# Fitting a helical minibinder to RsfS

How can a small helical protein cover an oily surface that is interrupted by polar groups? Ribosomal silencing factor RsfS from Eubacteriales poses this problem with a site where aromatic and aliphatic side chains lie beside histidines and acids. Burying the former is generally favorable, while burying the latter without a partner has a cost.

All structures and binding effects here come from computation, not experiment.

Target sequence: MLTDSKKLAMEIAKIIDDKKGQDICVLNIEHISSFADYFIIASGTSTRQVKAIADEIEDKLIEKGIFPDHKEGYDTGTWILLDYLSVVVHVFVEEERHFYNLERVWKDAINENIDKA

Starting binder, 64 residues in three helices: MSEEEKRRDSLLYGFLMLGYTLFLMTNDKDIKKEIYELMKEAVENGVVVSEKMKKMVEEVKRLQ

Structure prediction before any mutation:
Amino acid sequence: MLTDSKKLAMEIAKIIDDKKGQDICVLNIEHISSFADYFIIASGTSTRQVKAIADEIEDKLIEKGIFPDHKEGYDTGTWILLDYLSVVVHVFVEEERHFYNLERVWKDAINENIDKA
Amino acid sequence: MSEEEKRRDSLLYGFLMLGYTLFLMTNDKDIKKEIYELMKEAVENGVVVSEKMKKMVEEVKRLQ
């Protein structure tokens, strides 16, 4: 089954689409990254929808015995990371200038966690 | 929670993974450089930094 990571990525993308996630982007990075085969980026219109998308991904994959290696950002729900190793999922609240807003969220998160040594 | 669990809940790993993702998504060379420098700074200032985290920064540097 050469396509286990591809099957997982496609399944996750379908779950996101079924939960009305928007701007679903599936990046094949097999040739570039030593960490993952696929990145999936999607948006929800609210923190509640972002959390609901993440919940559904987890619920469906748990049924198959698949668990994330890392899960971050769930409490705030503006950006949720689900890291399934070969497939990494980012779900964001929808934004006008998404890169600039993602960079700001990124800086805020790092300051809160690195500030304490 | 144990200190190990608190470190697993740390956003440093998530921060670096997001930076790595954004680096791969953008075609703007100036933005790629900015992302690399922020990731590098985060690793240099991190208290607990895994080998995977260091390798993310090295890959981004190489891909510039």
């Amino acid at each position: 089954m050469l396509t286990d990571s591809k099957k997982l990525a496609m399944e996750i993308a379908k779950i996101i689409d079924d939960k009305k996630g928007q701007d679903i982007c599936v990046l094949n990075i097999e040739h570039i990254s030593s960490f993952a085969d696929y990145f999936i980026i999607a948006s929800g219109t609210s923190t509640r929808q972002v959390k609901a998308i993440a919940d559904e991904i987890e619920d469906k994959l748990i049924e198959k015995g698949i668990f994330p290696d890392h899960k971050e950002g769930y409490d705030t729900g503006t950006w949720i990371l689900l890291d399934y190793l070969s497939v990494v999922v980012h779900v964001f609240v929808e934004e006008e200038r998404h890169f600039y807003n993602l960079e700001r969220v990124w800086k805020d998160a790092i300051n809160e966690n690195i500030d304490k040594a | 929670m144990s200190e190990e669990e608190k470190r697993r809940d740390s956003l440093l790993y998530g921060f670096l993974m997001l930076g790595y993702t954004l680096f791969l998504m953008t075609n703007d060379k100036d933005i790629k450089k900015e992302i690399y420098e922020l990731m590098k700074e985060a690793v240099e200032n991190g208290v607990v930094v895994s080998e995977k985290m260091k390798k993310m920064v090295e890959e981004v540097k190489r891909l510039q």

Each candidate mutates the binder and is compared with the working design, the best so far.

## The first helix and its flanks

Candidate 1. Binder E34, in helix 2, lies near the like-charged target E103, and M56, in helix 3, rests on target F35. True or false: E34R with M56K weakens predicted binding?

Result: True. No reliable pose emerges. Arginine should relieve the repulsion, so a charge replacing methionine beside an aromatic ring is the likelier culprit, though neither mutation is isolated.

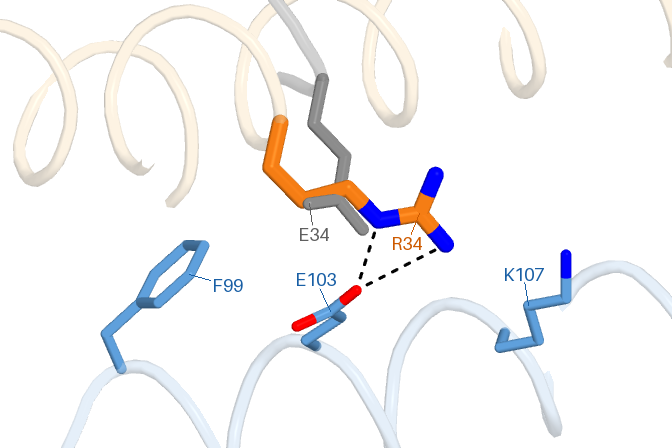
E34R near target F99, E103 and K107, with the old side chain gray, the new one orange and target residues blue. Each close-up shows one of several predicted models, with close polar atoms joined by dashes; the text follows the consensus of the predictions, so the two can differ.

Candidate 2. In helix 1, the backbone of G14 hydrogen-bonds to target E72, and M17 contacts target F39, L81 and V88. Does G14I with M17T compromise predicted recognition?

Result: Yes. The binder again finds no dependable placement, leaving no contacts to explain the loss.

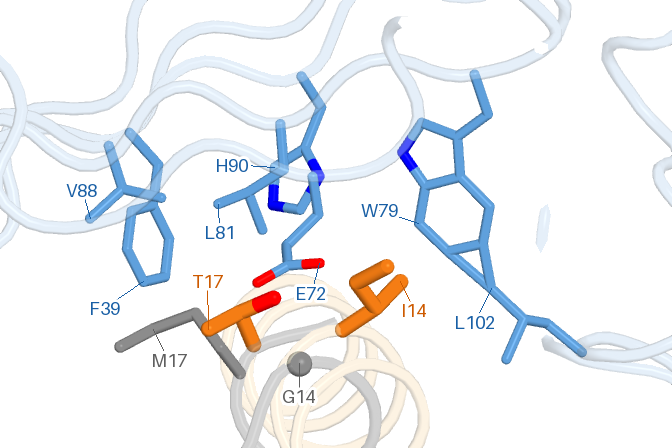
G14I and M17T with target F39, E72, W79, L81 and H90.

Candidate 3. Binder L11 lies against target E72 and N113, and M17 against the same hydrophobic patch. What is the expected outcome of L11E with M17T?

Result: Likely comparable to the working design. The pose shifts, E11 only grazes target E72, and T17 meets target F39, V88 and H90. Contacts gained elsewhere may offset those lost.

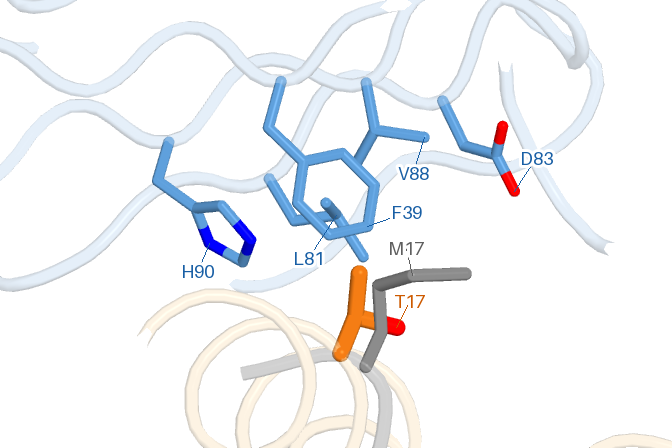
M17T with target F39, L81, V88 and H90.

Candidate 4. Binder T21 contacts target F39 and I41 and hydrogen-bonds to H90, while L11 still touches target E72 and N113. Does L11Q with T21L reduce predicted affinity?

Result: No, it raises it, and both mutations are kept. In a shifted pose, Q11 hydrogen-bonds to the backbone of target W79, and L21 nestles among target L27, F39 and I41. Each plausibly suits its surroundings, an amide by exposed backbone and a leucine in a greasy patch.

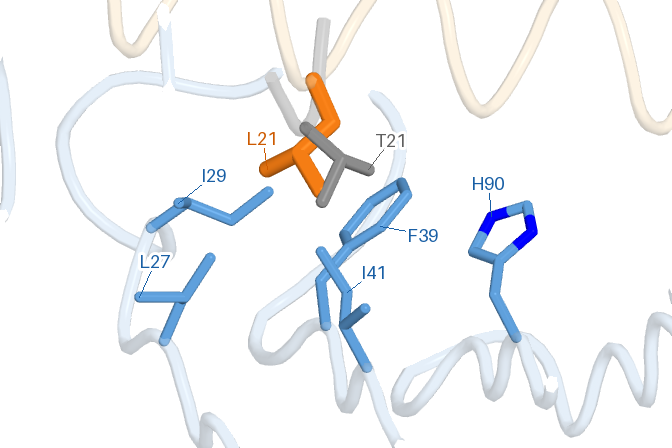
T21L with target L27, F39, I41 and H90.

Candidate 5. Binder Q11 now holds that backbone bond, and K55 leans on target F35. Would Q11I with K55M leave predicted binding unaffected?

Result: No, it would drop. M55 still touches target F35, but I11 scarcely reaches target E72 or W79. Isoleucine's side chain cannot hydrogen-bond, which may explain the loss.

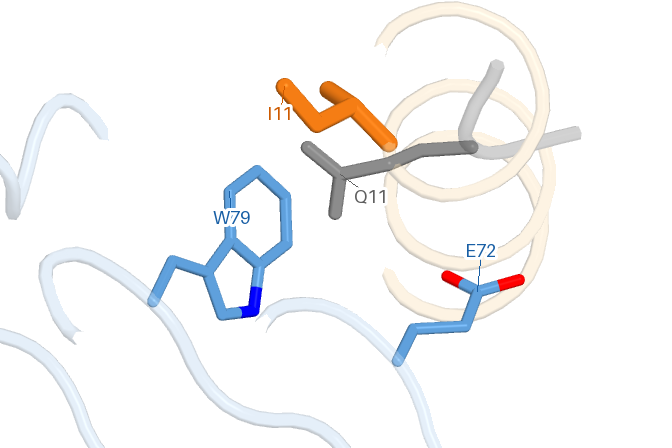
Q11I with target E72 and W79, the old binder laid onto the new pose.

## Charges at the rim

Candidate 6. Binder K55 remains against target F35. True or false: K55E weakens predicted binding?

Result: False, it barely shifts, and the mutation is set aside. E55 touches the same ring, suggesting that the sign of the charge matters little here.

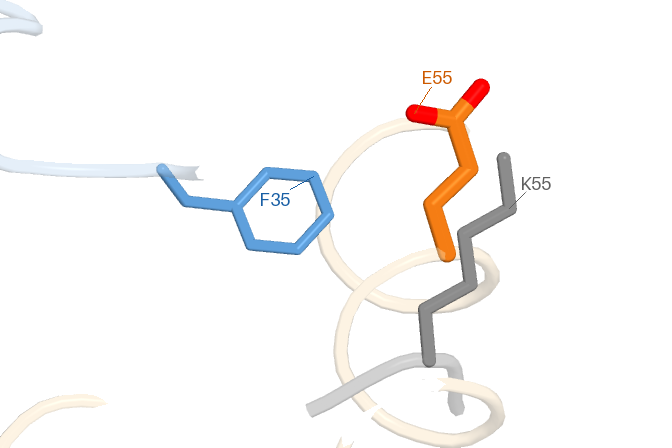
K55E beside target F35.

Candidate 7. At the start of helix 1, E4 brushes target Y100 and R7 has no stable partner. Does E4K with R7E compromise predicted recognition?

Result: No, it is essentially unaffected, so the working design stands. E7 reaches target Y100 while K4 makes no lasting contact, apparently an even trade.

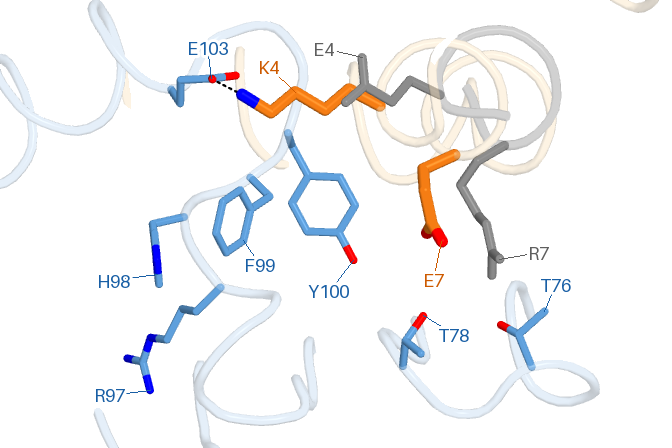
E4K and R7E near target F99, Y100 and E103.

## The target's sheet and the helices behind it

Candidate 8. Binder M17 touches target F39 and V88, and K55 touches target F35. What is the expected outcome of M17T with K55E?

Result: Likely improved, and both are carried forward. T17 keeps target F39 and hydrogen-bonds to H90, while E55 leaves the interface. Since K55E alone was neutral, threonine probably supplies the gain. It may give the histidine the partner it lost with T21L, which would explain why earlier candidates containing M17T, which still had T21, showed no benefit.

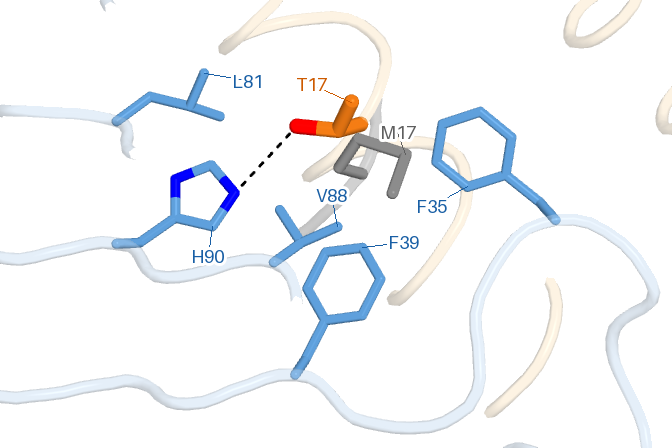
M17T with target F35, F39, V88 and H90.

Candidate 9. Binder Q11 and T17 hydrogen-bond to the target's W79 backbone and H90, respectively. Does Q11L with T17M reduce predicted affinity?

Result: Yes. L11 makes only glancing contact, and M17 returns to target F39 and V88. Both hydrogen bonds vanish, and the hydrophobic replacements apparently cannot compensate.

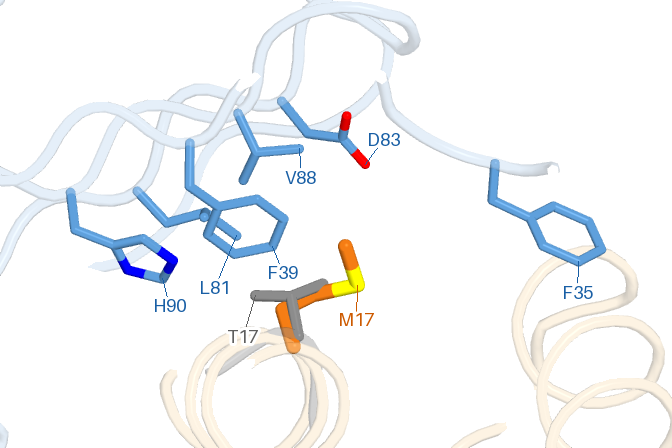
T17M with target F39, V88 and H90.

Candidate 10. Binder A42, in helix 2, has no persistent target contact. Would A42G leave predicted binding unaffected?

Result: No, it would rise, and G42 is kept. Glycine makes no contact either, although binder L18 now reaches target W106. A small adjustment between helices is possible, but the contacts do not establish a cause.

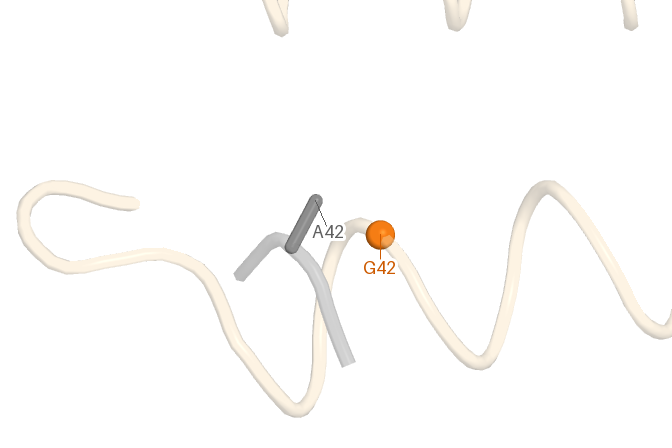
A42G, with no target residue close enough to draw.

## Around the target's tryptophans

Candidate 11. Binder L18 sits among target W79, F92 and W106, while D9 and L38 have no steady contacts. True or false: combining D9F, L18W and L38M weakens predicted binding?

Result: True. W18 adds target I41 and H90 but loses W106, and neither F9 nor M38 engages. Binder F15 also leaves target Y100, so the larger ring may disturb the surrounding fit.

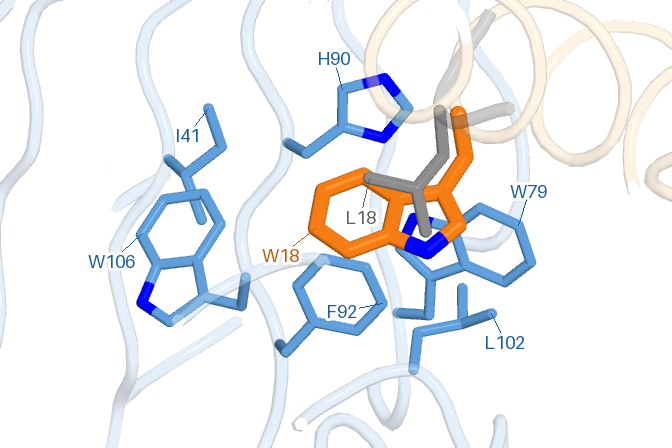
L18W with target I41, W79, H90, F92 and W106.

Candidate 12. Binder D9 is again unengaged, and L18 is in its aromatic pocket. Does D9F with L18W compromise predicted recognition?

Result: Yes. W18 contacts target I41, H90 and F92 but neither target tryptophan, and F9 remains idle. The loss therefore does not require L38M, and the indole may sit poorly in this background.

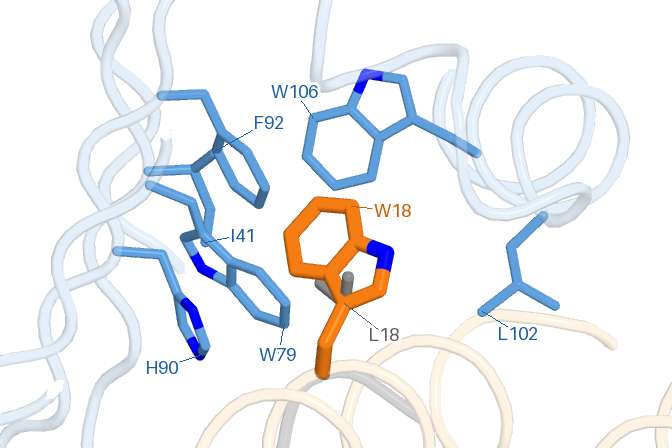
L18W amid target I41, W79, H90, F92 and W106.

Candidate 13. Binder G14 bonds to target E72 through its backbone, while D9 and L38 stay clear of the target. What is the expected outcome of D9F, G14I and L38M together?

Result: Likely improved, and all three are kept. I14 contacts target E72, W79 and Y100, F9 reaches target E72, and M38 meets target N101 and L102. Binder S10 now hydrogen-bonds to target E72. Isoleucine may fill space that glycine left empty, but credit is shared, and its showing in candidate 2 suggests that context matters.

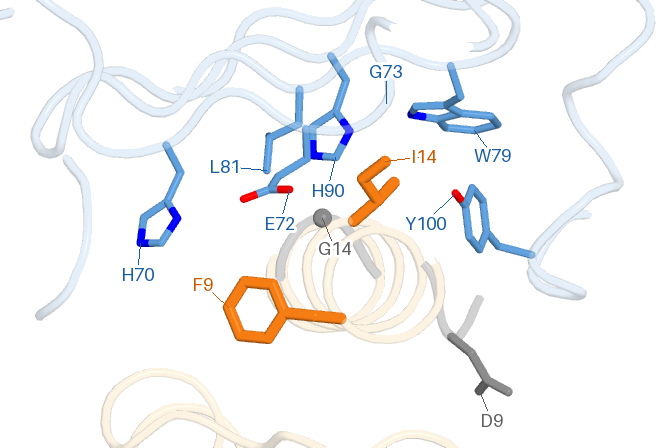
G14I and D9F with target H70, E72, W79 and Y100.

Candidate 14. Binder I14 touches target E72, W79 and Y100, F15 touches target Y100 and L102, and L22 touches target L102, W106 and I110. Do I14M, F15K and L22I together reduce predicted affinity?

Result: Yes. M14 extends toward target I80 and L81, K15 moves to target W79, and I22 contacts target L102 and V105. Losing hydrophobic cover over target Y100 and W106 plausibly outweighs the new contacts.

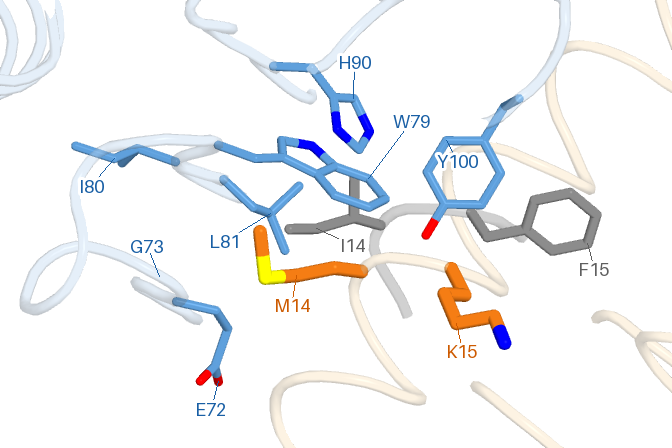
I14M and F15K with target E72, W79, L81 and Y100.

Candidate 15. Binder Y13 lies against target H70, E72 and L81 and hydrogen-bonds to D83, while G19 grazes target L102. Would Y13T with G19V leave predicted binding unaffected?

Result: No, it would drop sharply. The pose shifts, T13 retains only target E72, and V19 has no stable contact. Threonine is probably too short to replace tyrosine's ring and distant hydroxyl, though valine may also strain the helix.

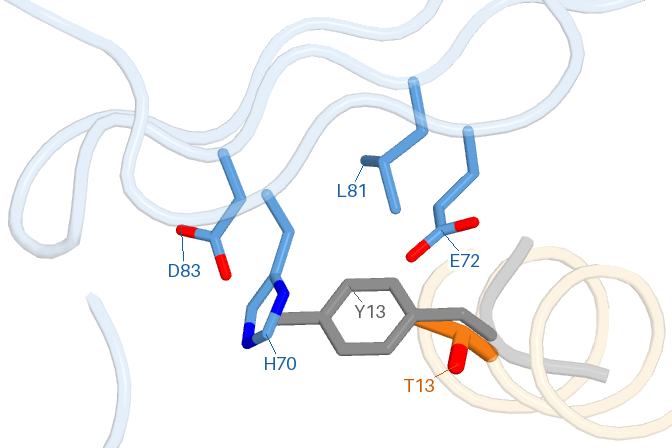
Y13T with target H70, E72, L81 and D83.

Candidate 16. Binder L18 now contacts target W79, L102 and W106, and G19 still skims target L102. True or false: L18W with G19A weakens predicted binding?

Result: False, it strengthens it, and both are kept. W18 spans target I41, W79, H90, F92 and W106, this time holding both tryptophans. A19 makes no steady contact but may stabilize the helix. Either alanine or the changes inherited from candidate 13 could explain the contrast with earlier L18W candidates.

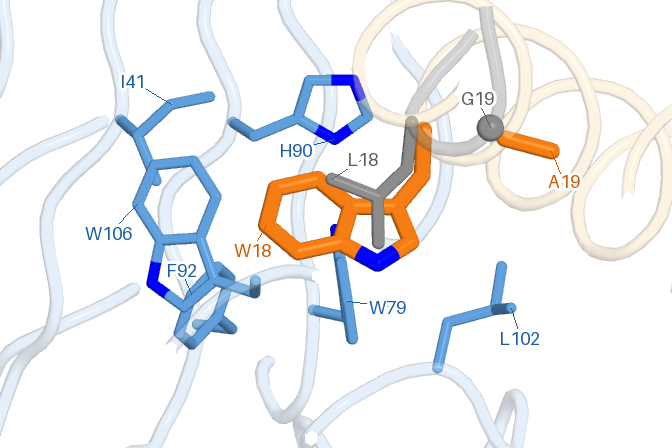
L18W and G19A with target I41, W79, H90, F92 and W106.

Candidate 17. Binder F15 rests on target Y100, and L22 on target L102, V105 and W106. Does F15K with L22I compromise predicted recognition?

Result: Yes, severely. K15 still touches target Y100, I22 loses target L102, and binder Y20 loses packing against target S33 and F39. As in candidate 14, lysine and a beta-branched side chain appear to fit worse, though their effects cannot be separated.

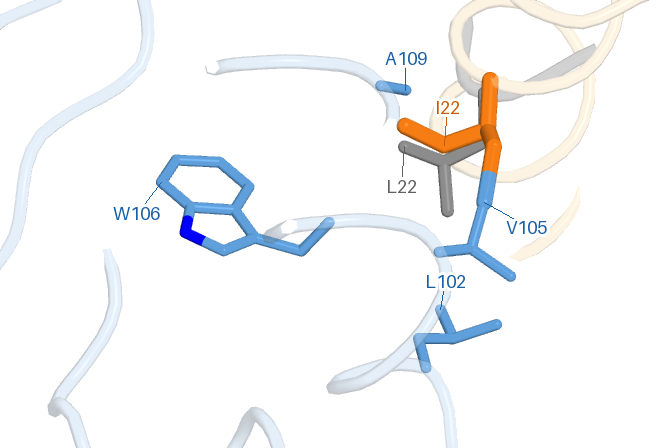
L22I with target L102, V105, W106 and A109.

## Where helices 2 and 3 meet the target

Candidate 18. Binder I35 lightly touches target L102 and V105, and M56 rests on target F35. What is the expected outcome of I35L with M56N?

Result: Likely much impaired. L35 gains firmer contact with target L102, but N56 hardly reaches target F35, and binder K52 loses that ring too. Uncovering the phenylalanine is the likelier cause.

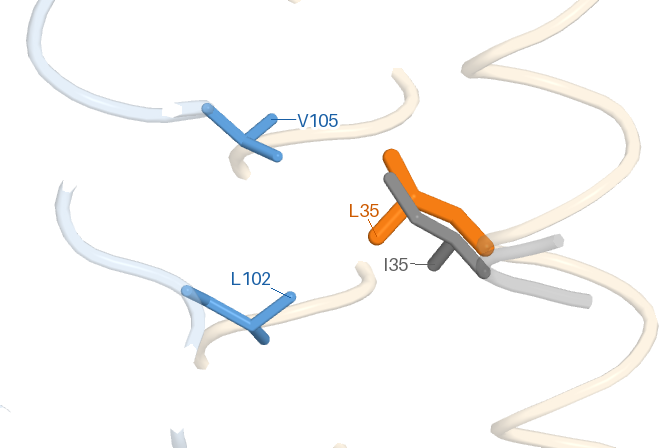
I35L with target L102 and V105.

Candidate 19. Binder E55 and M56 both contact target F35. Does E55L with M56D reduce predicted affinity?

Result: Yes, greatly, and no trustworthy pose remains. Every polar replacement of M56 has accompanied a loss, suggesting a need for hydrophobic contact, although none was tested alone.

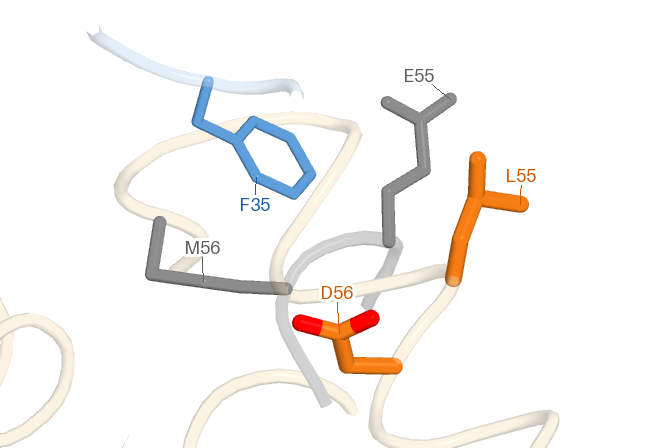
E55L and M56D beside target F35, the variant laid onto the earlier design's pose.

## What RsfS wants from a binder

Candidate 16 is the best design, with a confidently modelled interface and far better predicted binding than the start. It carries D9F, L11Q, G14I, M17T, L18W, G19A, T21L, L38M, A42G and K55E.

Its sequence: MSEEEKRRFSQLYIFLTWAYLLFLMTNDKDIKKEIYEMMKEGVENGVVVSEKMKEMVEEVKRLQ

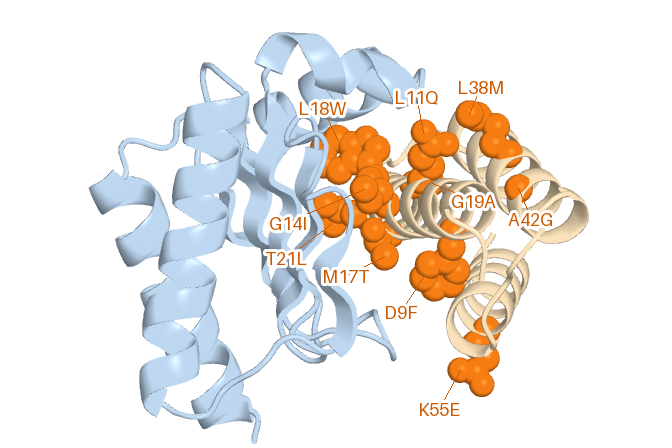
The whole final complex, with the target pale blue, the binder pale orange and side chains that differ from the start as orange spheres.

The predictions favor a largely hydrophobic face on helix 1. Binder I14 and W18 cover the region around target W79, L21 fills the patch at target L27, F39 and I41, and F15 and L22 engage target Y100 and the helix bearing W106. Binder L24 and M25 extend this face.

They also favor well-placed hydroxyls: binder S10 for target E72, Y13 for target D83, T17 for target H90 and Y20 for target S33. Glutamine at binder position 11 fares better than hydrophobic replacements, although it has no steady contact in the final model. On helix 3, M56 covers target F35 while E59 hydrogen-bonds to target S34.

The predictions argue against polar residues at binder position 56, shortening Y13, and pairing F15K with L22I, although this evidence comes from combined mutations. The charge swaps at positions 4, 7 and 55 matter little. Added bulk at 14 and 18 is favored only in some backgrounds, so each must be judged together with its neighbors.